Researcher: The target is a PemK/MazF family toxin from a type II toxin-antitoxin system, found in Tractidigestivibacter.

Target sequence: MRPIVIIDERVSAVVAAKVTSAVPQERYLYCELADWQVEGLLRPSRAQVVPLFQVSRADVLRDTPLGTLTERDRVALQAALNAADGQGL

Starting design: MKIKYEAMIEEDDGGAVYPEVEAESSDEAIKKAIKILKKLRKNDPKRYKKVELYLFNMEDHTLVYYLDDEQ

This is the structural model for those sequences.
């Protein structure tokens, strides 16, 4: 299973945030997922908002991404993405 | 010309190592990342029994390989 959050869908590719329970790295930016348990994750997890990554649409259709985030986690993630964009990150 | 890739190897308990790999192609980078995982498992088979591996091209942030594996 590949835990990702889809940020933007393009014709041939998907822009996504990697969801991870790994210890945060200084060179990346994250948004903590407050509702990770109800979102189907096994451990406290965070979405990597900088950098985002691309994956082919065909690869996404082969794998099942995580279900829908709760409203508060969607709002927090969007705020983190907006903040990163405003800083040119 | 060599490009940098990052092999994110994540353990089931939240531990992780993120070695960089330089390669001239994604196929070469995949082979190098798999070799790194094999070395980790040889040296510590219990720690790396269940892992996820993400391989990213660091120039364009493309996910070029993913593995979810348990020995």

Structures and binding effects here are all computed rather than measured, and any of them could be wrong. What is the expected binding outcome of E52P/D68R? In the binder, E52 on strand 4 only grazes the target's M1 and P3, while the side chain of D68 on strand 5 hydrogen-bonds to the backbone of M1.

Modeller: Probably diminished binding, so the starting design remains the working design. The prediction gives neither new residue a dependable position. Proline is a poor fit for a strand and arginine reverses the charge at 68, so either mutation may contribute; the pair can't be separated.

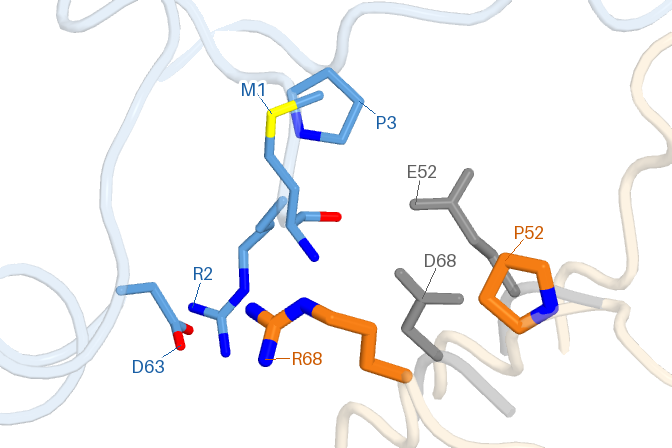
Close-up of E52P/D68R laid onto the earlier design's pose, with the old side chains gray, the new ones orange and the target's M1, R2, P3 and D63 blue. Only one of the repeated predictions is pictured each time, with dashes for its possible hydrogen bonds; the text follows the consensus of the predictions, so the two can differ.

Researcher: Is the M8K/Y66H variant better, worse or the same as the working design? M8, on strand 1, packs against the target's K18 and Y28. Y66, on strand 5, packs against R2 and reaches the backbone of M1 with a side-chain hydrogen bond.

Modeller: Worse, and by a wide margin in the prediction. The working design is unchanged. No reliable contacts can be read for K8 or H66. A likely factor is charge: K8 would put a second positive group near the target's K18. What H66 adds to the loss is unknown.

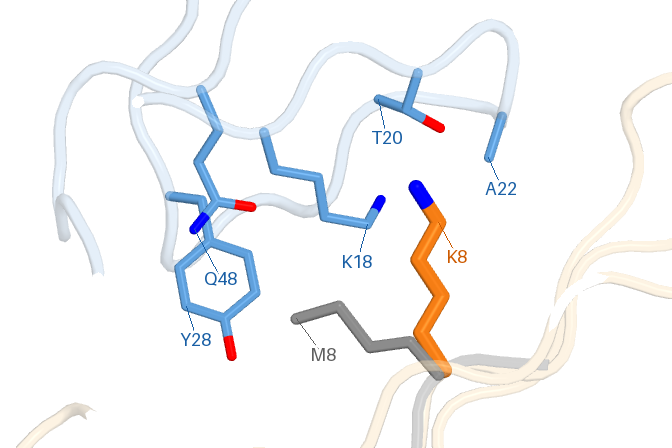
Close-up of M8K laid onto the earlier design's pose, near the target's K18, T20, A22, Y28 and Q48.

Researcher: Estimate whether E6Q/D68M improves, impairs or maintains binding. E6 sits on strand 1, with a salt bridge to the target's R27 plus a hydrogen bond and packing to Y28. D68 still holds the backbone of M1.

Modeller: Likely impairs it, with a large predicted loss, so this design is dropped. The model doesn't settle on a pose for Q6 or M68. Both mutations remove a negative charge, and glutamine can't form the salt bridge with R27, which probably matters. The two effects remain mixed.

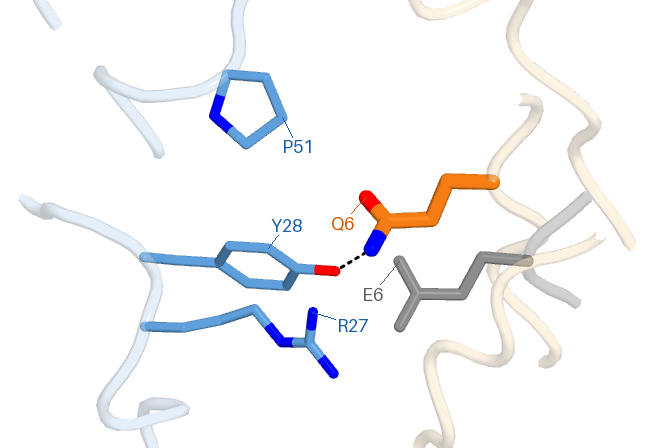
Close-up of E6Q beside the target's R27, Y28 and P51.

Researcher: Is the binding predicted to get better or worse after F56L/H61I? F56, on strand 4, packs on the target's K18 and F53. H61, on strand 5, packs on P51, and its backbone pairs with the backbone of Q54.

Modeller: Worse, apparently, and far worse at that; the working design stays put. The new contacts are too uncertain to describe. Leucine gives up the aromatic ring at 56 and isoleucine gives up polarity at 61. Either could plausibly hurt, and this design can't say which does.

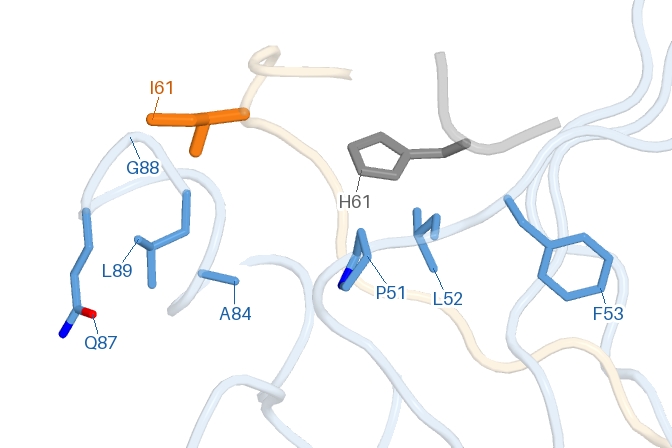
Close-up of H61I laid onto the earlier design's pose, with the target's P51, L52, F53, A84, Q87, G88 and L89.

Researcher: Would an E6L/M8L variant outcompete the working design? These are neighbouring contact positions on strand 1: E6 with its salt bridge to the target's R27 and its contacts with Y28, M8 packed on K18 and Y28.

Modeller: No, plausibly it would lose, and heavily. It isn't carried forward. Neither leucine has a trustworthy placement. M8L swaps one hydrophobic side chain for another, whereas E6L removes the charge facing R27, so the loss at 6 is the more natural suspect, though not an isolated one.

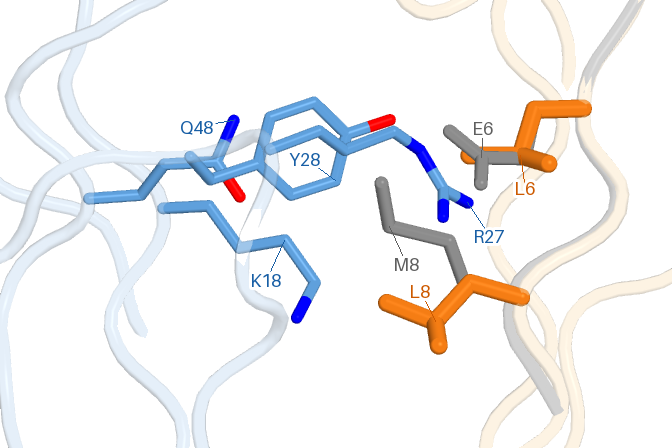
Close-up of E6L/M8L laid onto the earlier design's pose, near the target's K18, R27, Y28 and Q48.

Researcher: What is the expected binding outcome of E6Y by itself? The residue being replaced is the same strand 1 glutamate, bridged to the target's R27 and touching Y28.

Modeller: Probably much diminished binding, and the working design holds. Where Y6 ends up is unclear. This time there is only one mutation, so the predicted loss belongs to position 6. Tyrosine offers an aromatic ring but no negative charge for R27, which is the likely shortfall.

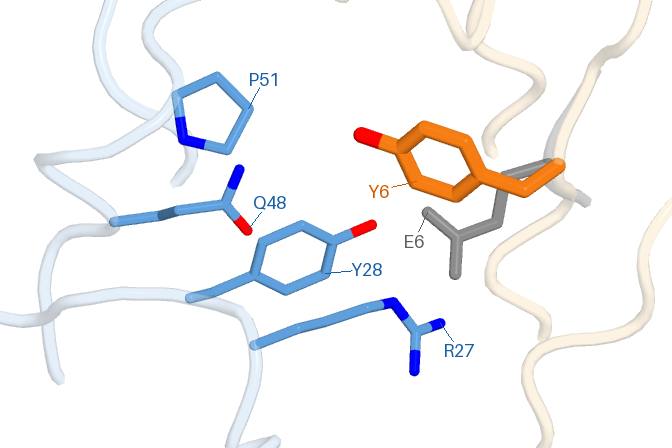
Close-up of E6Y laid onto the earlier design's pose, near the target's R27, Y28, Q48 and P51.

Researcher: Can you tell me whether E6R/D68E is better, worse or the same? E6 again faces the target's R27 and Y28, and D68 bonds through its side chain to the backbone of M1.

Modeller: Worse, with another large predicted drop, so there is no change to the working design. No firm contacts emerge for either residue. R6 would set positive against positive at R27, a probable cause. D68E keeps its charge but is longer, and its share can't be judged here.

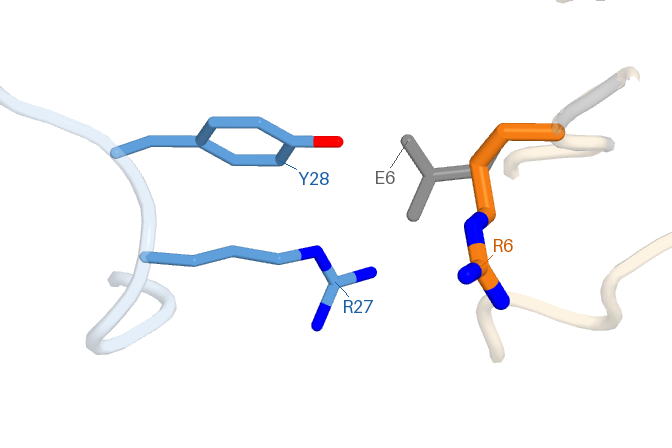
Close-up of E6R laid onto the earlier design's pose, beside the target's R27 and Y28.

Researcher: Estimate whether D13H/Y18K improves, impairs or maintains binding. Both are loop residues. D13 comes only marginally near the target's R43, while Y18 hydrogen-bonds to K18 and packs on Q25 and Y28.

Modeller: Likely impairs it, severely, and the design is set aside. Neither H13 nor the binder's new K18 is placed with confidence. The lysine loses an aromatic ring and brings a positive charge towards the target's own K18, which may explain much of the loss. D13H clouds the attribution.

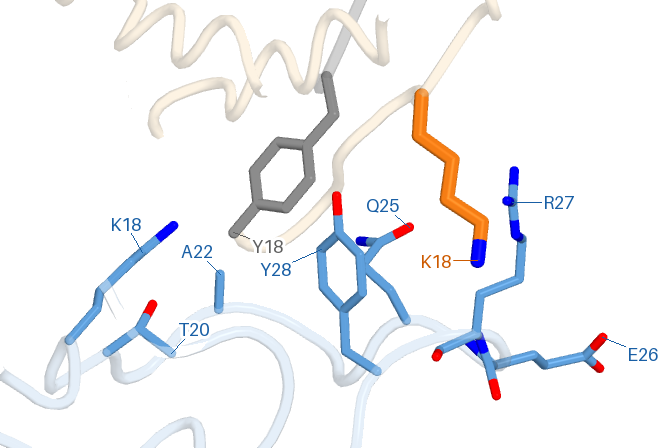
Close-up of Y18K near the target's K18, T20, A22, Q25, E26, R27 and Y28.

Researcher: Is the binding expected to be better or worse after A16G/F56W? A16, on strand 2, makes slight contact with the target's A22, and F56 on strand 4 packs on K18 and F53.

Modeller: Worse, apparently, by a large predicted margin. The working design is kept. The contacts of G16 and W56 can't be relied on. Tryptophan stays aromatic but is bulkier than phenylalanine, so it may not fit; glycine could also loosen the strand. The cause stays open.

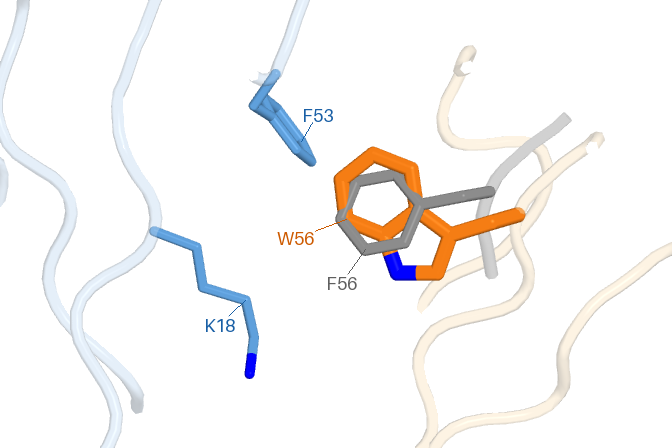
Close-up of F56W beside the target's K18 and F53.

Researcher: Would Y18A outcompete the working design? It takes away the loop tyrosine that bonds to the target's K18 and packs on Q25 and Y28.

Modeller: No, plausibly it would lose, though the predicted loss is plain rather than large. The working design remains. A18 has no settled pose, but alanine is too small to replace the ring and has no side-chain polar group to bond with K18. That probably accounts for the drop.

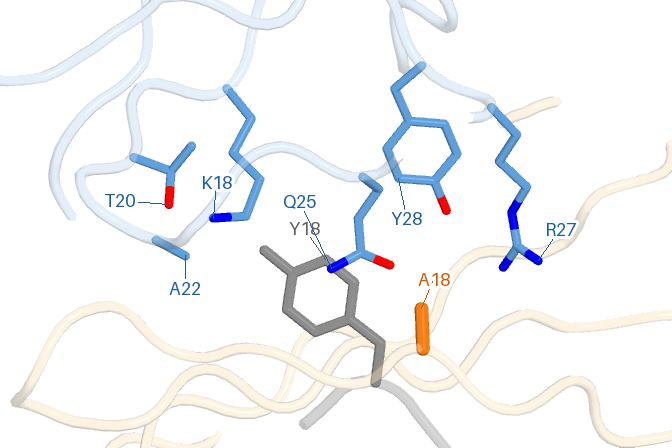
Close-up of Y18A near the target's K18, T20, A22, Q25, R27 and Y28.

Researcher: What is the expected binding outcome of M8H/Y66F? M8 packs on the target's K18 and Y28. Y66 packs on R2 and bonds to the backbone of M1.

Modeller: Probably improved binding, and this becomes the new working design. H8 now both hydrogen-bonds to and packs on the target's K18. F66 has no steady contact, and elsewhere E10 stops packing on A22 and G14 loses its backbone pairing with V23. The new polar contact at K18 may outweigh those losses, but the two mutations arrive together and share the credit.

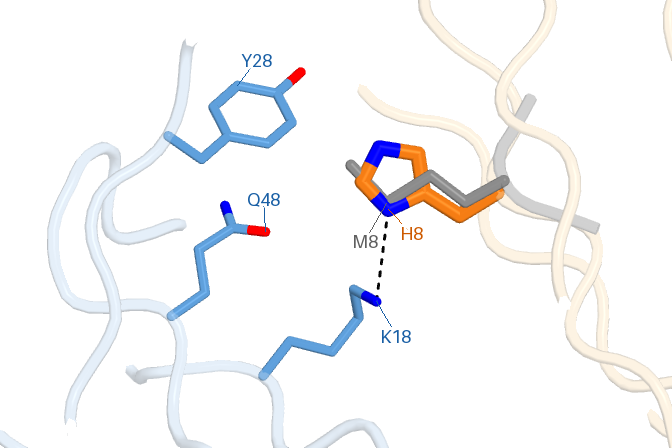
Close-up of M8H near the target's K18, Y28 and Q48.

Researcher: From that new working design, is H61N better, worse or the same? H61 packs on the target's P51 and pairs backbone to backbone with Q54.

Modeller: The same, or close to it, in the prediction, so it isn't adopted. N61 keeps both the packing on P51 and the pairing with Q54. That makes sense, since the hydrogen bond comes from the backbone rather than from the side chain being changed.

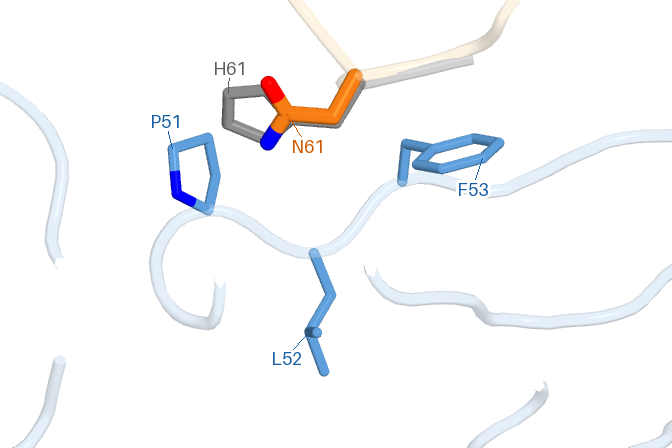
Close-up of H61N beside the target's P51, L52 and F53.

Researcher: Estimate whether Y18K alone improves, impairs or maintains binding. The tyrosine still bonds to the target's K18 and packs on Q25 and Y28.

Modeller: Likely impairs it, again by a lot, and the working design stands. The lysine's pose is unresolved. With D13 left alone, Y18K is costly by itself, and more so than Y18A was against the earlier design. Charge repulsion with the target's K18, on top of the lost ring, would fit.

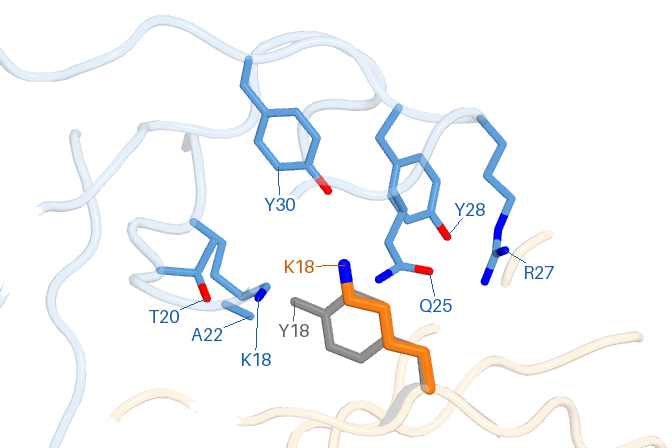
Close-up of Y18K laid onto the earlier design's pose, near the target's K18, T20, A22, Q25, R27, Y28 and Y30.

Researcher: Does the model predict better or worse binding after E10Y/E52Q? E10, on strand 1, has a salt bridge to the target's K18 and a hydrogen bond to T20. E52, on strand 4, packs on R2.

Modeller: Worse, apparently, and far worse, so nothing is carried forward. Neither replacement has a contact pattern worth trusting. Both mutations remove a negative charge, and the lost partner for K18 is a likely contributor, but the pair isn't resolved.

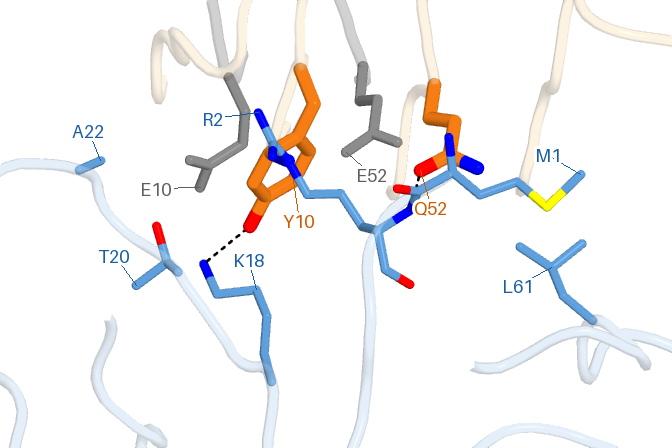
Close-up of E10Y/E52Q near the target's M1, R2, K18, T20, A22 and L61.

Researcher: Would H8T outcompete the working design? H8 bonds to and packs on the target's K18.

Modeller: No, plausibly it would lose, by a plain margin, and H8 stays. T8 hardly reaches K18. E10 regains A22, G14 regains V23 and D68 regains the backbone of M1, yet E6 loses its packing on Y28 and Y18 its bond to K18. Threonine's smaller side chain is the probable weakness.

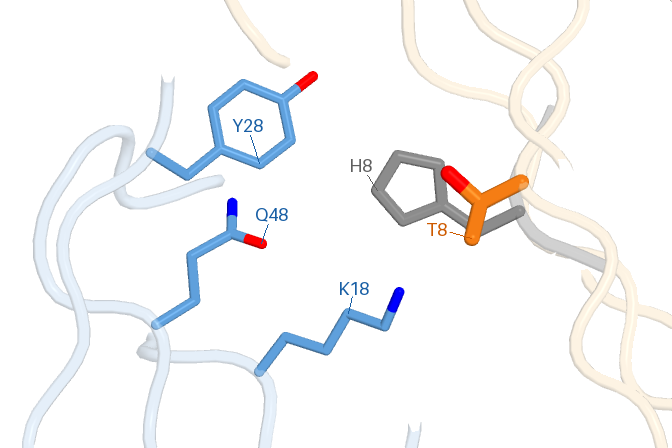
Close-up of H8T near the target's K18, Y28 and Q48.

Researcher: What is the expected binding outcome of Y54W/H61N? Y54, on strand 4, packs on the target's R2 and K18; H61 packs on P51 and pairs with Q54 through its backbone.

Modeller: Probably improved binding, giving a new working design. W54 packs on I4 and F53 as well as R2 and K18, and N61 keeps the old contacts. H8 gains a bond and packing to Y28, and E10 packs on A22, while E6 loses packing on Y28 and Y18 its bond to K18. Since H61N alone is neutral, the larger aromatic surface of W54 is the likelier source of the gain.

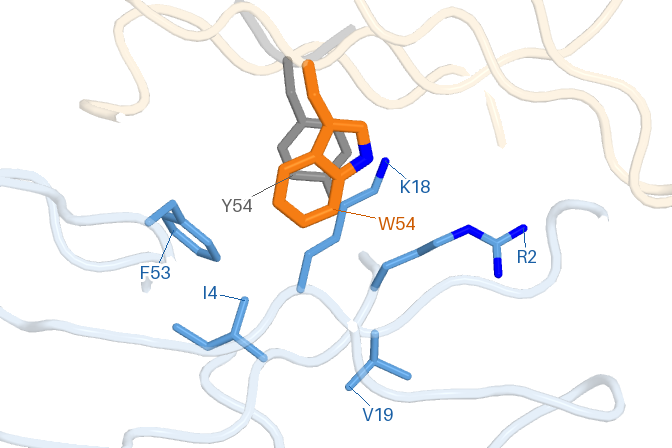
Close-up of Y54W near the target's R2, I4, K18, V19 and F53.

Researcher: Is K39E better, worse or the same as this working design? K39 is on the helix and has no steady contact with the target.

Modeller: Better, according to the prediction, and it is carried forward. E39 doesn't touch the target steadily either, so the contacts don't explain the gain.

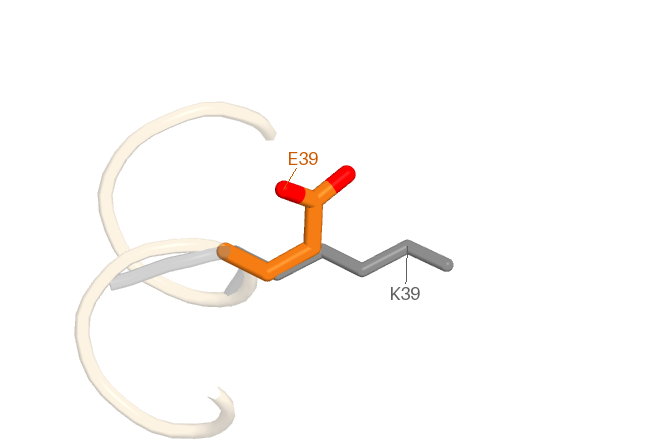
Close-up of K39E on the binder's helix, with no target residue close enough to be drawn.

Researcher: Which design ends up as the overall best?

Modeller: This one, carrying M8H, K39E, Y54W, H61N and Y66F. Its predicted binding is far stronger than the starting design's.

Final design: MKIKYEAHIEEDDGGAVYPEVEAESSDEAIKKAIKILKELRKNDPKRYKKVELWLFNMEDNTLVYFLDDEQ

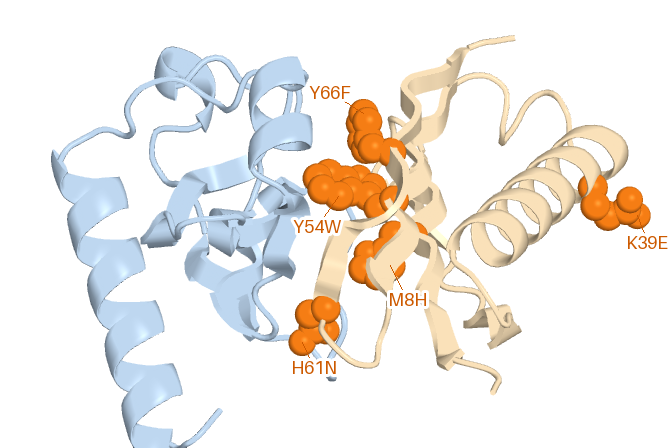
The whole final complex, target pale blue and binder pale orange, with the side chains that differ from the start shown as orange spheres.

Researcher: So what does this target want from a binder?

Modeller: The predictions favor acids facing its basic residues: E6 for R27, E10 for K18 and D12 for R43. Every replacement at 6 loses heavily, including E6Y alone. E10 is tested only alongside E52Q, and D12 not at all.

Aromatic side chains suit the patch around K18, Y28 and F53. Y18 is worth keeping, since both alanine and lysine lose there on their own. W54 looks favorable for its broad packing. F56 seems best left as it is, though its leucine and tryptophan variants each come with a second mutation. At 8, histidine is favored over threonine; lysine and leucine also fail, but only in pairs.

Along the edge, backbone pairing with Q54 carries position 61, where histidine and asparagine do equally well. L63 pairs there too and packs on F53, but is never varied.

What to avoid is added positive charge near K18 or R27, and small side chains at 8 and 18. The benefit of E39 is best treated as an observation without a contact-based rule.